The target is a DNA-binding helix-turn-helix protein from Leptospira alstonii.

Target sequence: MEEKLNSFIEAKQYRDSNFRLSDLSLHLGISLHQTSCYLNQHKGISFNDFINHFRIEEAKRIILKSNHNINLNDIALASGFNSYTSFHRSFKKITGISPSRFGKASGGAP

Starting binder sequence: SLLPPLSGASPVIRARLEELAREVAEMPLEDQAAFRRLLREPGSAQDKLRRAKAFVHELRERREAAQ

Predicted starting complex, target first:
Amino acid sequence: MEEKLNSFIEAKQYRDSNFRLSDLSLHLGISLHQTSCYLNQHKGISFNDFINHFRIEEAKRIILKSNHNINLNDIALASGFNSYTSFHRSFKKITGISPSRFGKASGGAP
Amino acid sequence: SLLPPLSGASPVIRARLEELAREVAEMPLEDQAAFRRLLREPGSAQDKLRRAKAFVHELRERREAAQ
Repeated sequence: MEEKLNSFIEAKQYRDSNFRLSDLSLHLGISLHQTSCYLNQHKGISFNDFINHFRIEEAKRIILKSNHNINLNDIALASGFNSYTSFHRSFKKITGISPSRFGKASGGAP
Repeated sequence: SLLPPLSGASPVIRARLEELAREVAEMPLEDQAAFRRLLREPGSAQDKLRRAKAFVHELRERREAAQ
């Protein structure tokens, strides 16, 4: 199970905005119920929190690689979010700070 | 190339579109043609990326369902 989950993460399929619990279930080769239970029992999170964790980690990587020409809306879209609002909310929830502050703190003049 | 001219696209958007196009290039020619037509429709580079992500998602779904 962890091996198949790592394969999904390595393929960066979380960047697909339409990726659903059923897609993860199919990838893992287990039922929807078993997939949800696995995430809740072994990871302690919902599917949405699971997927958004990896999307935010991807966004962080993009921000850290970028020079001063960062468009946060574009980074949100490239990371798998459909809107800046959901990206901003998830970014703050996971990292504790806004994407804008993260970019300033991590590498560069604004 | 499967991508239309992307004048004004940020490097992040361009890179993501190029990755998706490379994935589609491994698909049957009818899927490649559909992808090309989809990206010719009017819209910003962001709009094109949204369309491309949805299209490739659908392709992946069909391939997995066929297994």

Every structure and every change in binding described here is a computed prediction, not a measurement.

## Variant 1: R16->I

The predicted binding verdict on R16->I in the binder: worsened. R16, in the binder's first helix, lies against the target's R15, putting like charges side by side. Isoleucine removes that repulsion, yet the complex can no longer be modelled with confidence. Evidently, losing the charge is not enough.

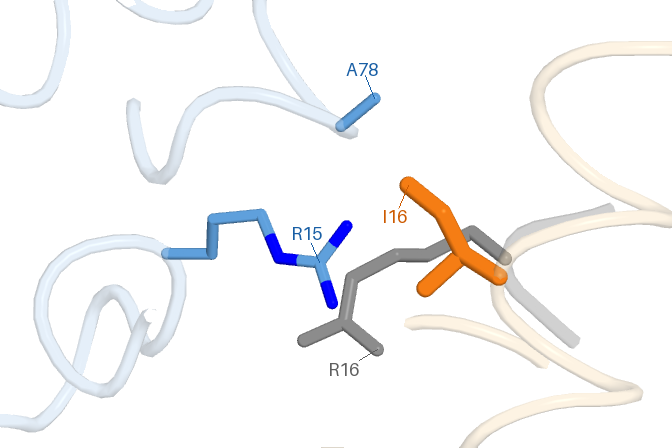
R16->I near target R15 and A78, with the old side chain gray, the new one orange and target residues blue. In every panel, a dashed line is a polar contact in that particular model; a bond that most other predictions lack is treated as absent in the text.

## Variant 2: R16->E and Q46->M

Binding-wise, the variant with R16->E and Q46->M is predicted to be impaired. Glutamate could in principle pair with target R15, while methionine gives up the hydrogen bond that Q46, in the binder's third helix, makes to target D74. No reliable pose emerges, and we cannot tell which swap is responsible.

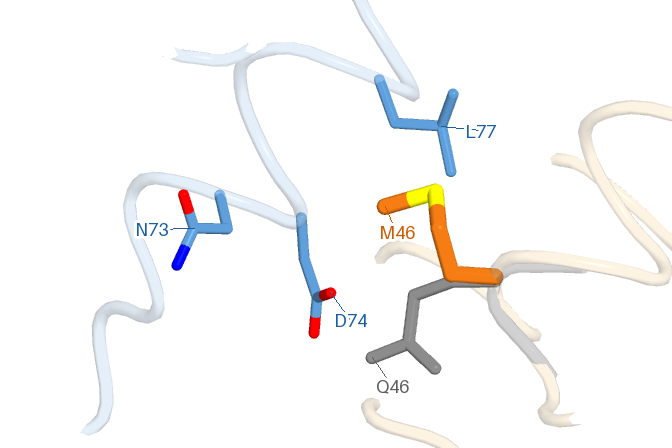
Q46->M near target N73, D74 and L77, with the variant laid onto the earlier design's pose.

## Variant 3: Q46->R

Consider Q46->R. Relative to the best design so far, still the starting sequence, predicted affinity is neither raised nor lowered. Arginine keeps the contact with target L77, turns the hydrogen bond to D74 into a salt bridge, and hydrogen-bonds to target N71. That looks attractive, but it may simply trade one adequate polar interaction for another.

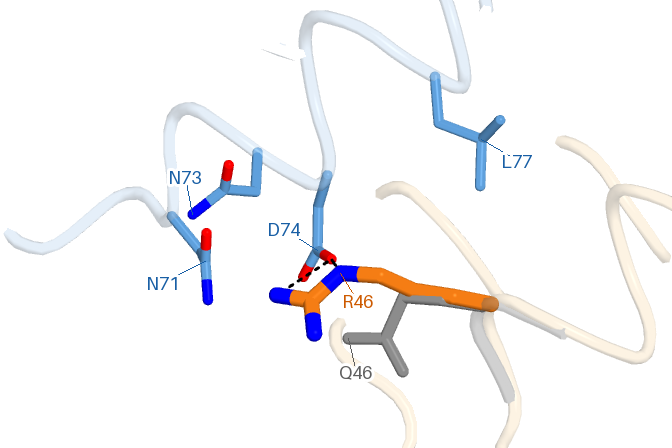
Q46->R with target N71, N73, D74 and L77.

## Variant 4: R16->F

For R16->F, the predicted verdict is improved binding. Phenylalanine stays against target R15, without the repulsion, and also reaches target A78. Elsewhere, binder K53 exchanges its hydrogen bond to target S17 for one to the backbone of R15. Binder H57 loses touch with target N18, and binder R60 loses its salt bridge to target D16.

Why phenylalanine, when isoleucine fares poorly? Plausibly, a flat aromatic ring can lie along an arginine and cover the neighbouring alanine in a way that a shorter, branched side chain cannot. We carry F16 forward.

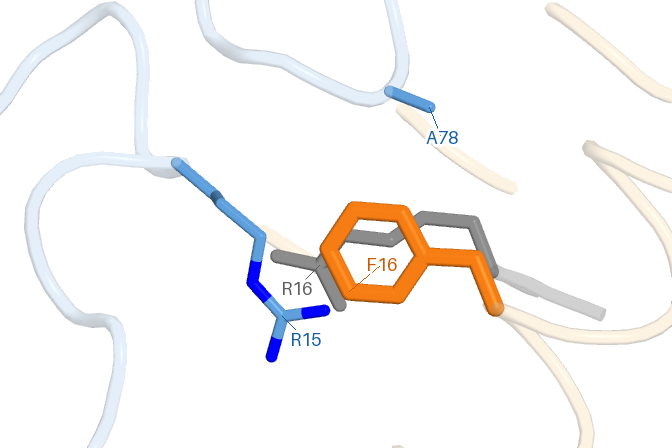
R16->F with target R15 and A78.

## Variant 5: Q46->R

Binding-wise, Q46->R on the F16 design is predicted to change little. Again arginine replaces the hydrogen bond to target D74 with a salt bridge and rests against L77. Binder K53 regains target S17, and binder H57 regains target N18, but these bring no clear benefit. Q46 stays.

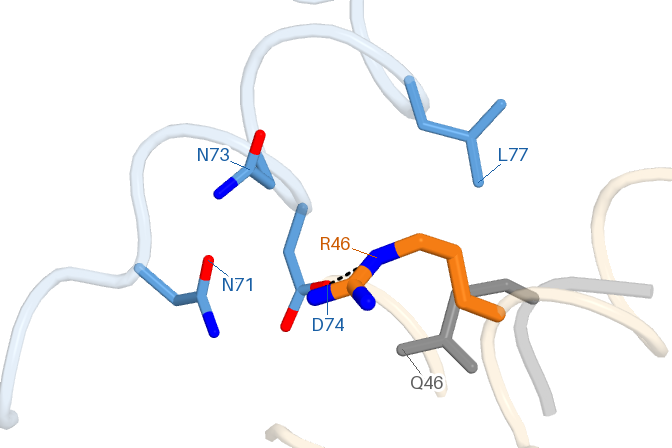
Q46->R beside target N71, N73, D74 and L77.

## Variant 6: E61->M

Now consider E61->M. Against the best design so far, predicted affinity rises sharply. E61, in the binder's third helix, holds its negative charge close to the target's D23. Methionine is neutral and flexible, and settles against that same aspartate. Binder K53 also recovers its hydrogen bond to target S17, and binder H57 meets target F19.

The likely lesson is that a repulsion has become a snug contact: even an acidic target residue can be served by an uncharged neighbour. M61 joins F16 in the best design so far.

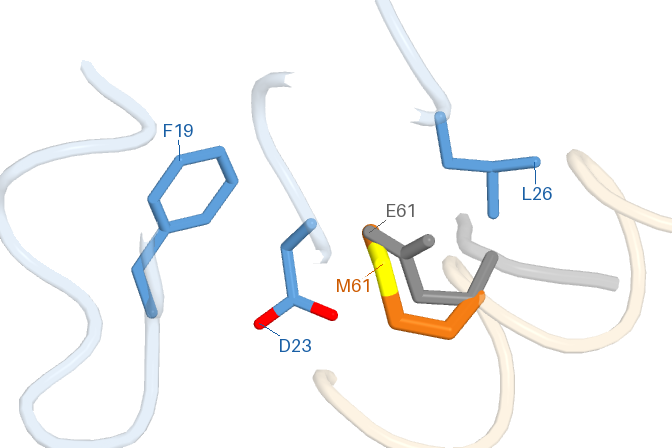
E61->M with target F19, D23 and L26.

## Variant 7: P5->L and A15->E

The predicted verdict on P5->L together with A15->E: binding holds steady. Position 5, in the binder's opening loop, makes no lasting contact with the target as either residue. In the first helix, E15 forms a salt bridge to target K65 where alanine had no partner, while binder E64 loses contact with target H27. With no net gain, neither swap is kept.

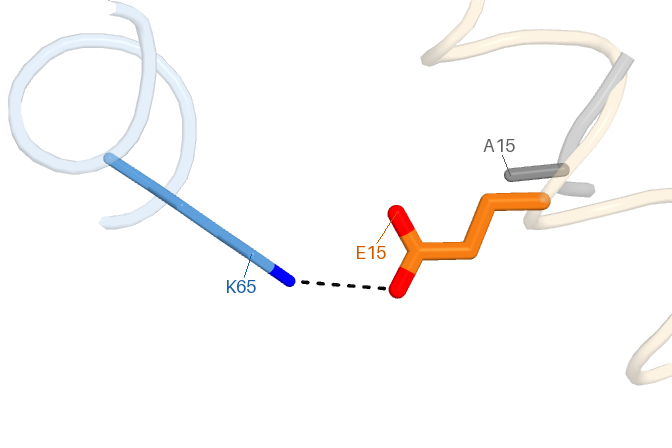
A15->E with target K65.

## Variant 8: E19->R

Binding-wise, the E19->R variant is predicted to be severely impaired. E19, in the binder's first helix, forms a salt bridge with the target's R15. Reversing the charge removes that attraction and would bring two arginines together, which probably explains why the binder finds no dependable placement on the target.

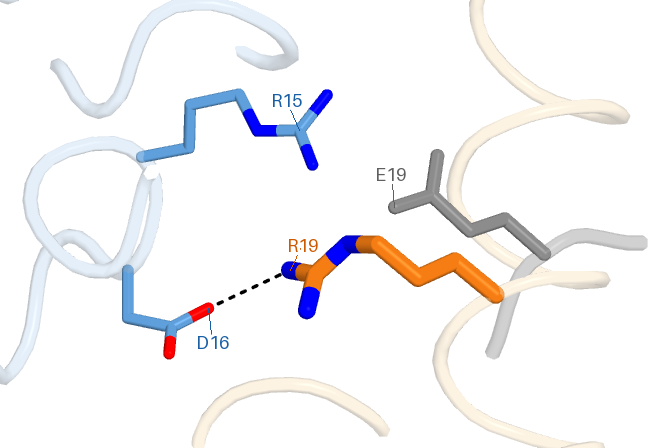
E19->R near target R15 and D16.

## Variant 9: S7->A

Take S7->A. Predicted affinity stays about level with the best design so far. This position lies in the binder's opening loop, and neither serine nor alanine engages the target consistently, so the hydroxyl has no evident job at the interface. We keep the serine.

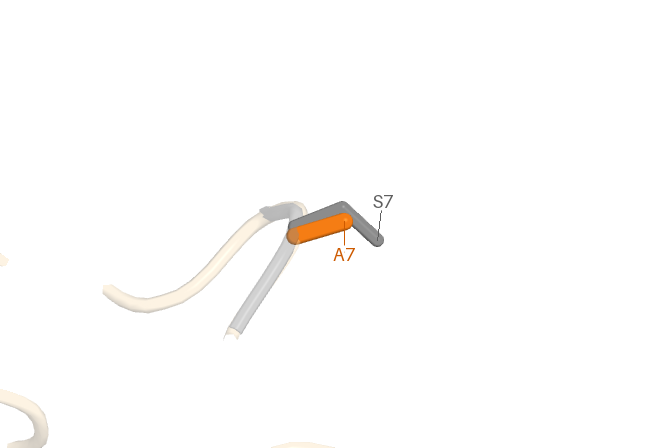
S7->A, with no target residue close enough to be drawn.

## Variant 10: Q46->R

With F16 and M61 both in place, the predicted verdict on Q46->R is steady binding. Arginine bridges to target D74 and lies against N73 as well as L77. Glutamine already serves D74 and L77, and the longer reach seems to add little. The swap is not adopted here.

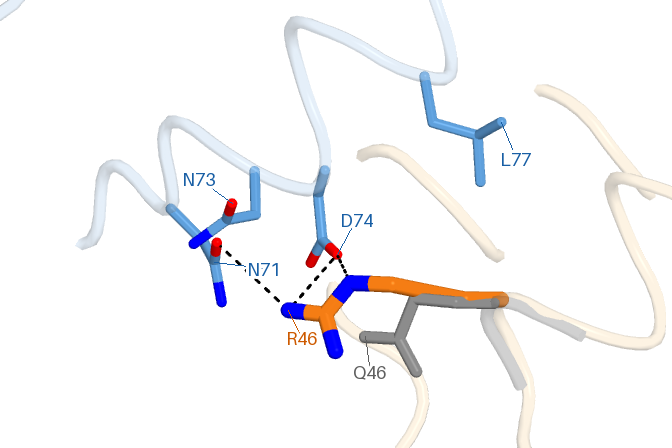
Q46->R among target N71, N73, D74 and L77.

## Variant 11: E19->G

Binding-wise, E19->G is predicted to be a major setback. Glycine has no side chain to offer target R15, so the salt bridge disappears, and binder K53 also lets go of target S17. This time no opposing charge is introduced. Read alongside E19->R, that suggests the salt bridge itself matters, although glycine may also loosen the helix.

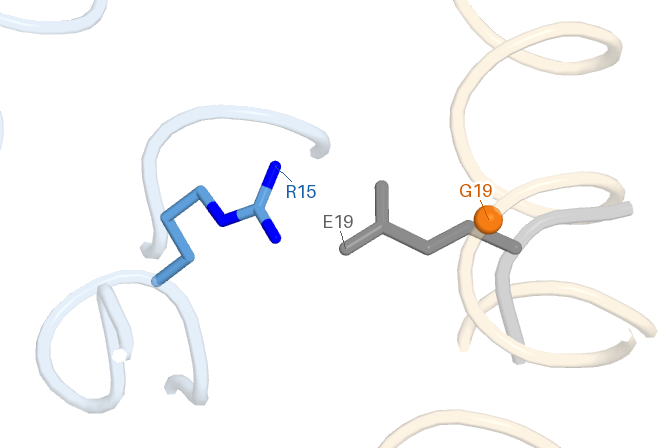
E19->G with target R15.

## Variant 12: A65->V

Consider A65->V. Relative to the best design so far, predicted affinity hardly moves. Near the end of the binder's third helix, alanine only grazes target L26, and valine makes fuller contact. The hydrophobic pairing is reasonable, but perhaps too peripheral to matter. Alanine remains.

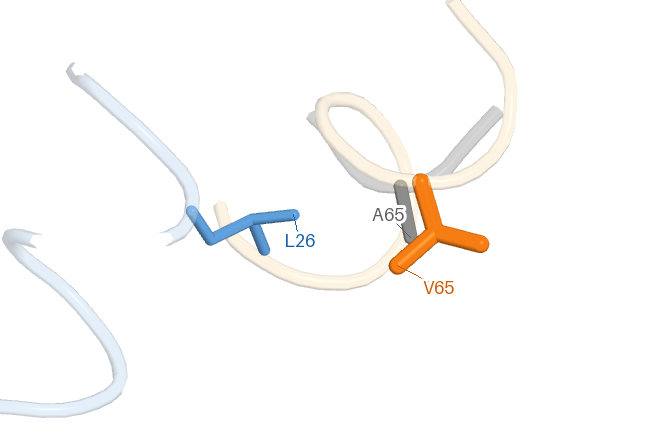
A65->V with target L26.

## Variant 13: K53->D

The predicted verdict on K53->D: binding is much worsened. From the binder's third helix, K53 donates hydrogen bonds to target S17 and to the backbone of target R15 and L77. Aspartate is shorter and negative, and cannot donate those bonds. The modelled complex becomes uncertain, consistent with lysine being an anchor that ties separate stretches of the target to the binder.

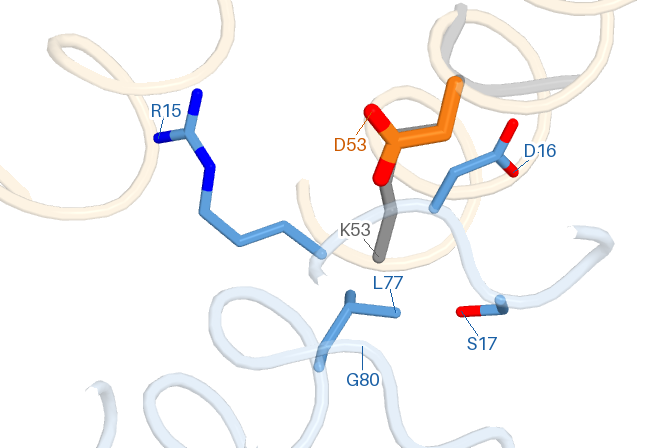
K53->D near target R15, D16, S17, L77 and G80, with the variant laid onto the earlier design's pose.

## Variant 14: F16->M and L49->V

Binding-wise, the variant combining F16->M and L49->V is predicted to be heavily impaired. Yet M16 still touches target R15 and A78, and V49, in the third helix, still touches target L77. Binder V12 gains contact with target D74, while binder K53 loses its bond to target S17.

These contacts hardly explain so large a drop. Losing the ring or shortening the leucine could each loosen the fit, and this variant does not separate them.

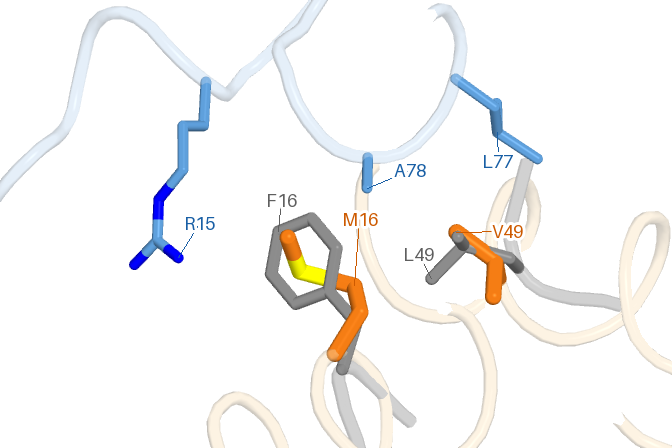
F16->M and L49->V with target R15, L77 and A78.

## Variant 15: A45->G and Q46->R

Consider A45->G together with Q46->R. Compared with the best design so far, predicted affinity is raised. Position 45, in the binder's third helix, has no regular target contact before or after. R46 forms the salt bridge to target D74 and nestles against N73, D74 and L77, while binder H57 loses contact with target F19.

Q46->R alone has been neutral each time, and A45->G is untested alone, so the credit belongs to the pair. Glycine might let its neighbour settle differently, but that is conjecture. We carry both forward.

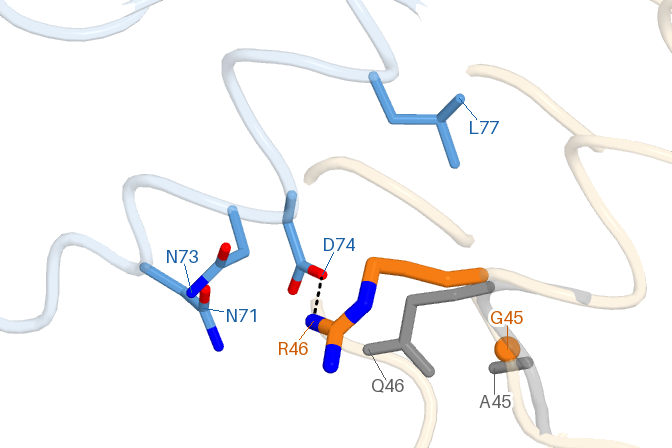
A45->G and Q46->R with target N71, N73, D74 and L77.

## Variant 16: A15->E and R37->Q

For A15->E with R37->Q, the predicted verdict is essentially unchanged binding. E15 again reaches target K65, which alanine does not. Position 37, in the binder's second helix, has no persistent target partner as arginine or glutamine. Neither swap is retained.

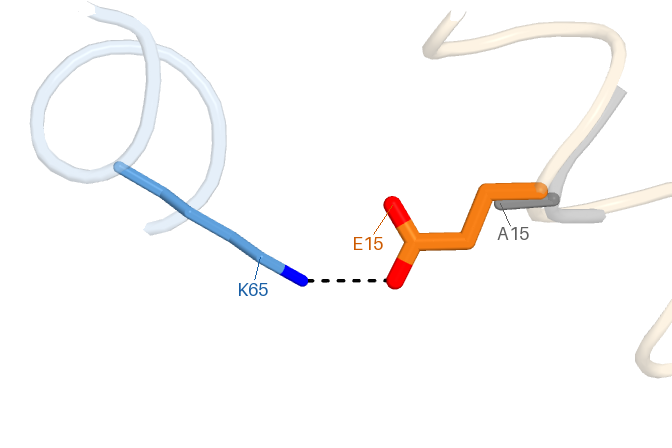
A15->E beside target K65.

## Variant 17: A15->E

Binding-wise, A15->E by itself is predicted to make no real difference. The salt bridge to target K65 appears once more, now with no second swap to mask its effect. Perhaps water competes well enough for these charges that pairing them gains little. Alanine stays.

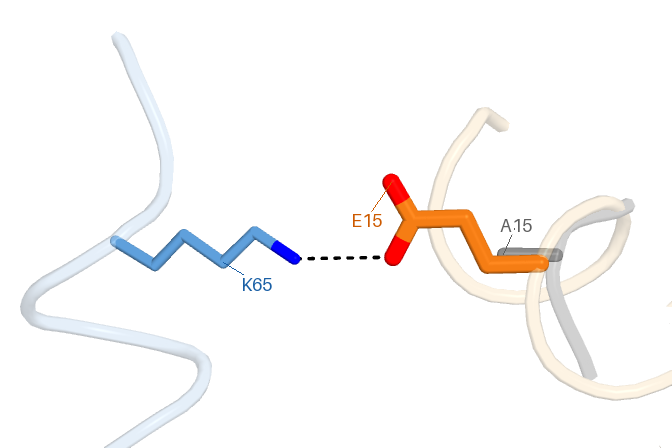
A15->E and target K65.

## What this target wants

The best design overall is variant 15, which carries R16->F, A45->G, Q46->R and E61->M. Its interface is modelled with confidence, and its predicted binding is far better than that of the starting design.

Final binder sequence: SLLPPLSGASPVIRAFLEELAREVAEMPLEDQAAFRRLLREPGSGRDKLRRAKAFVHELRMRREAAQ

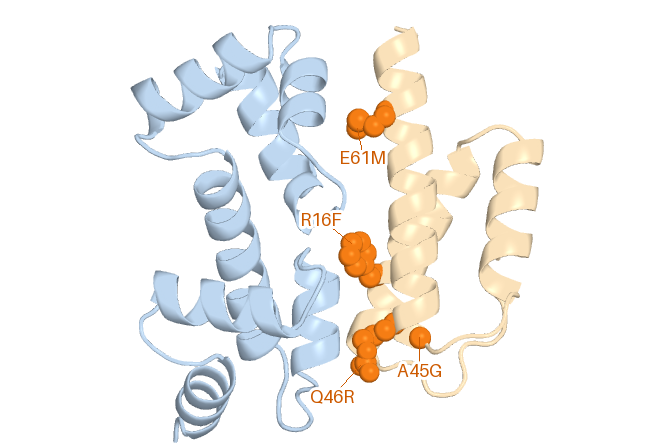
The whole final complex, with the target pale blue, the binder pale orange and the side chains that differ from the start as orange spheres.

The predictions favor a binder that meets the target with its first and third helices. Around target R15, they favor an aromatic ring at binder position 16, also covering target A78, and an acid at position 19 for the salt bridge. At position 53 they favor lysine, a long hydrogen-bond donor that reaches target S17 and the backbone of R15 and L77. Opposite target D23, they strongly favor neutral methionine over glutamate at position 61.

At target D74 and L77, binder position 46 suits a long polar side chain: glutamine or arginine, with arginine coming out ahead only alongside G45. Binder L49 and R50 also rest against L77. The remaining contacts are not tested by swaps: binder S10 and I13 with target D74, V12 with target I62, H57 with target D16 and N18, and E64 with target L26 and H27.

The predictions argue against placing like charges next to target R15 or D23, removing the acid at position 19, putting an acid at 53, or assuming that any hydrophobic residue will do at 16. Extra contacts with target K65 or L26, and the swaps tried in the binder's opening loop, bring no predicted gain.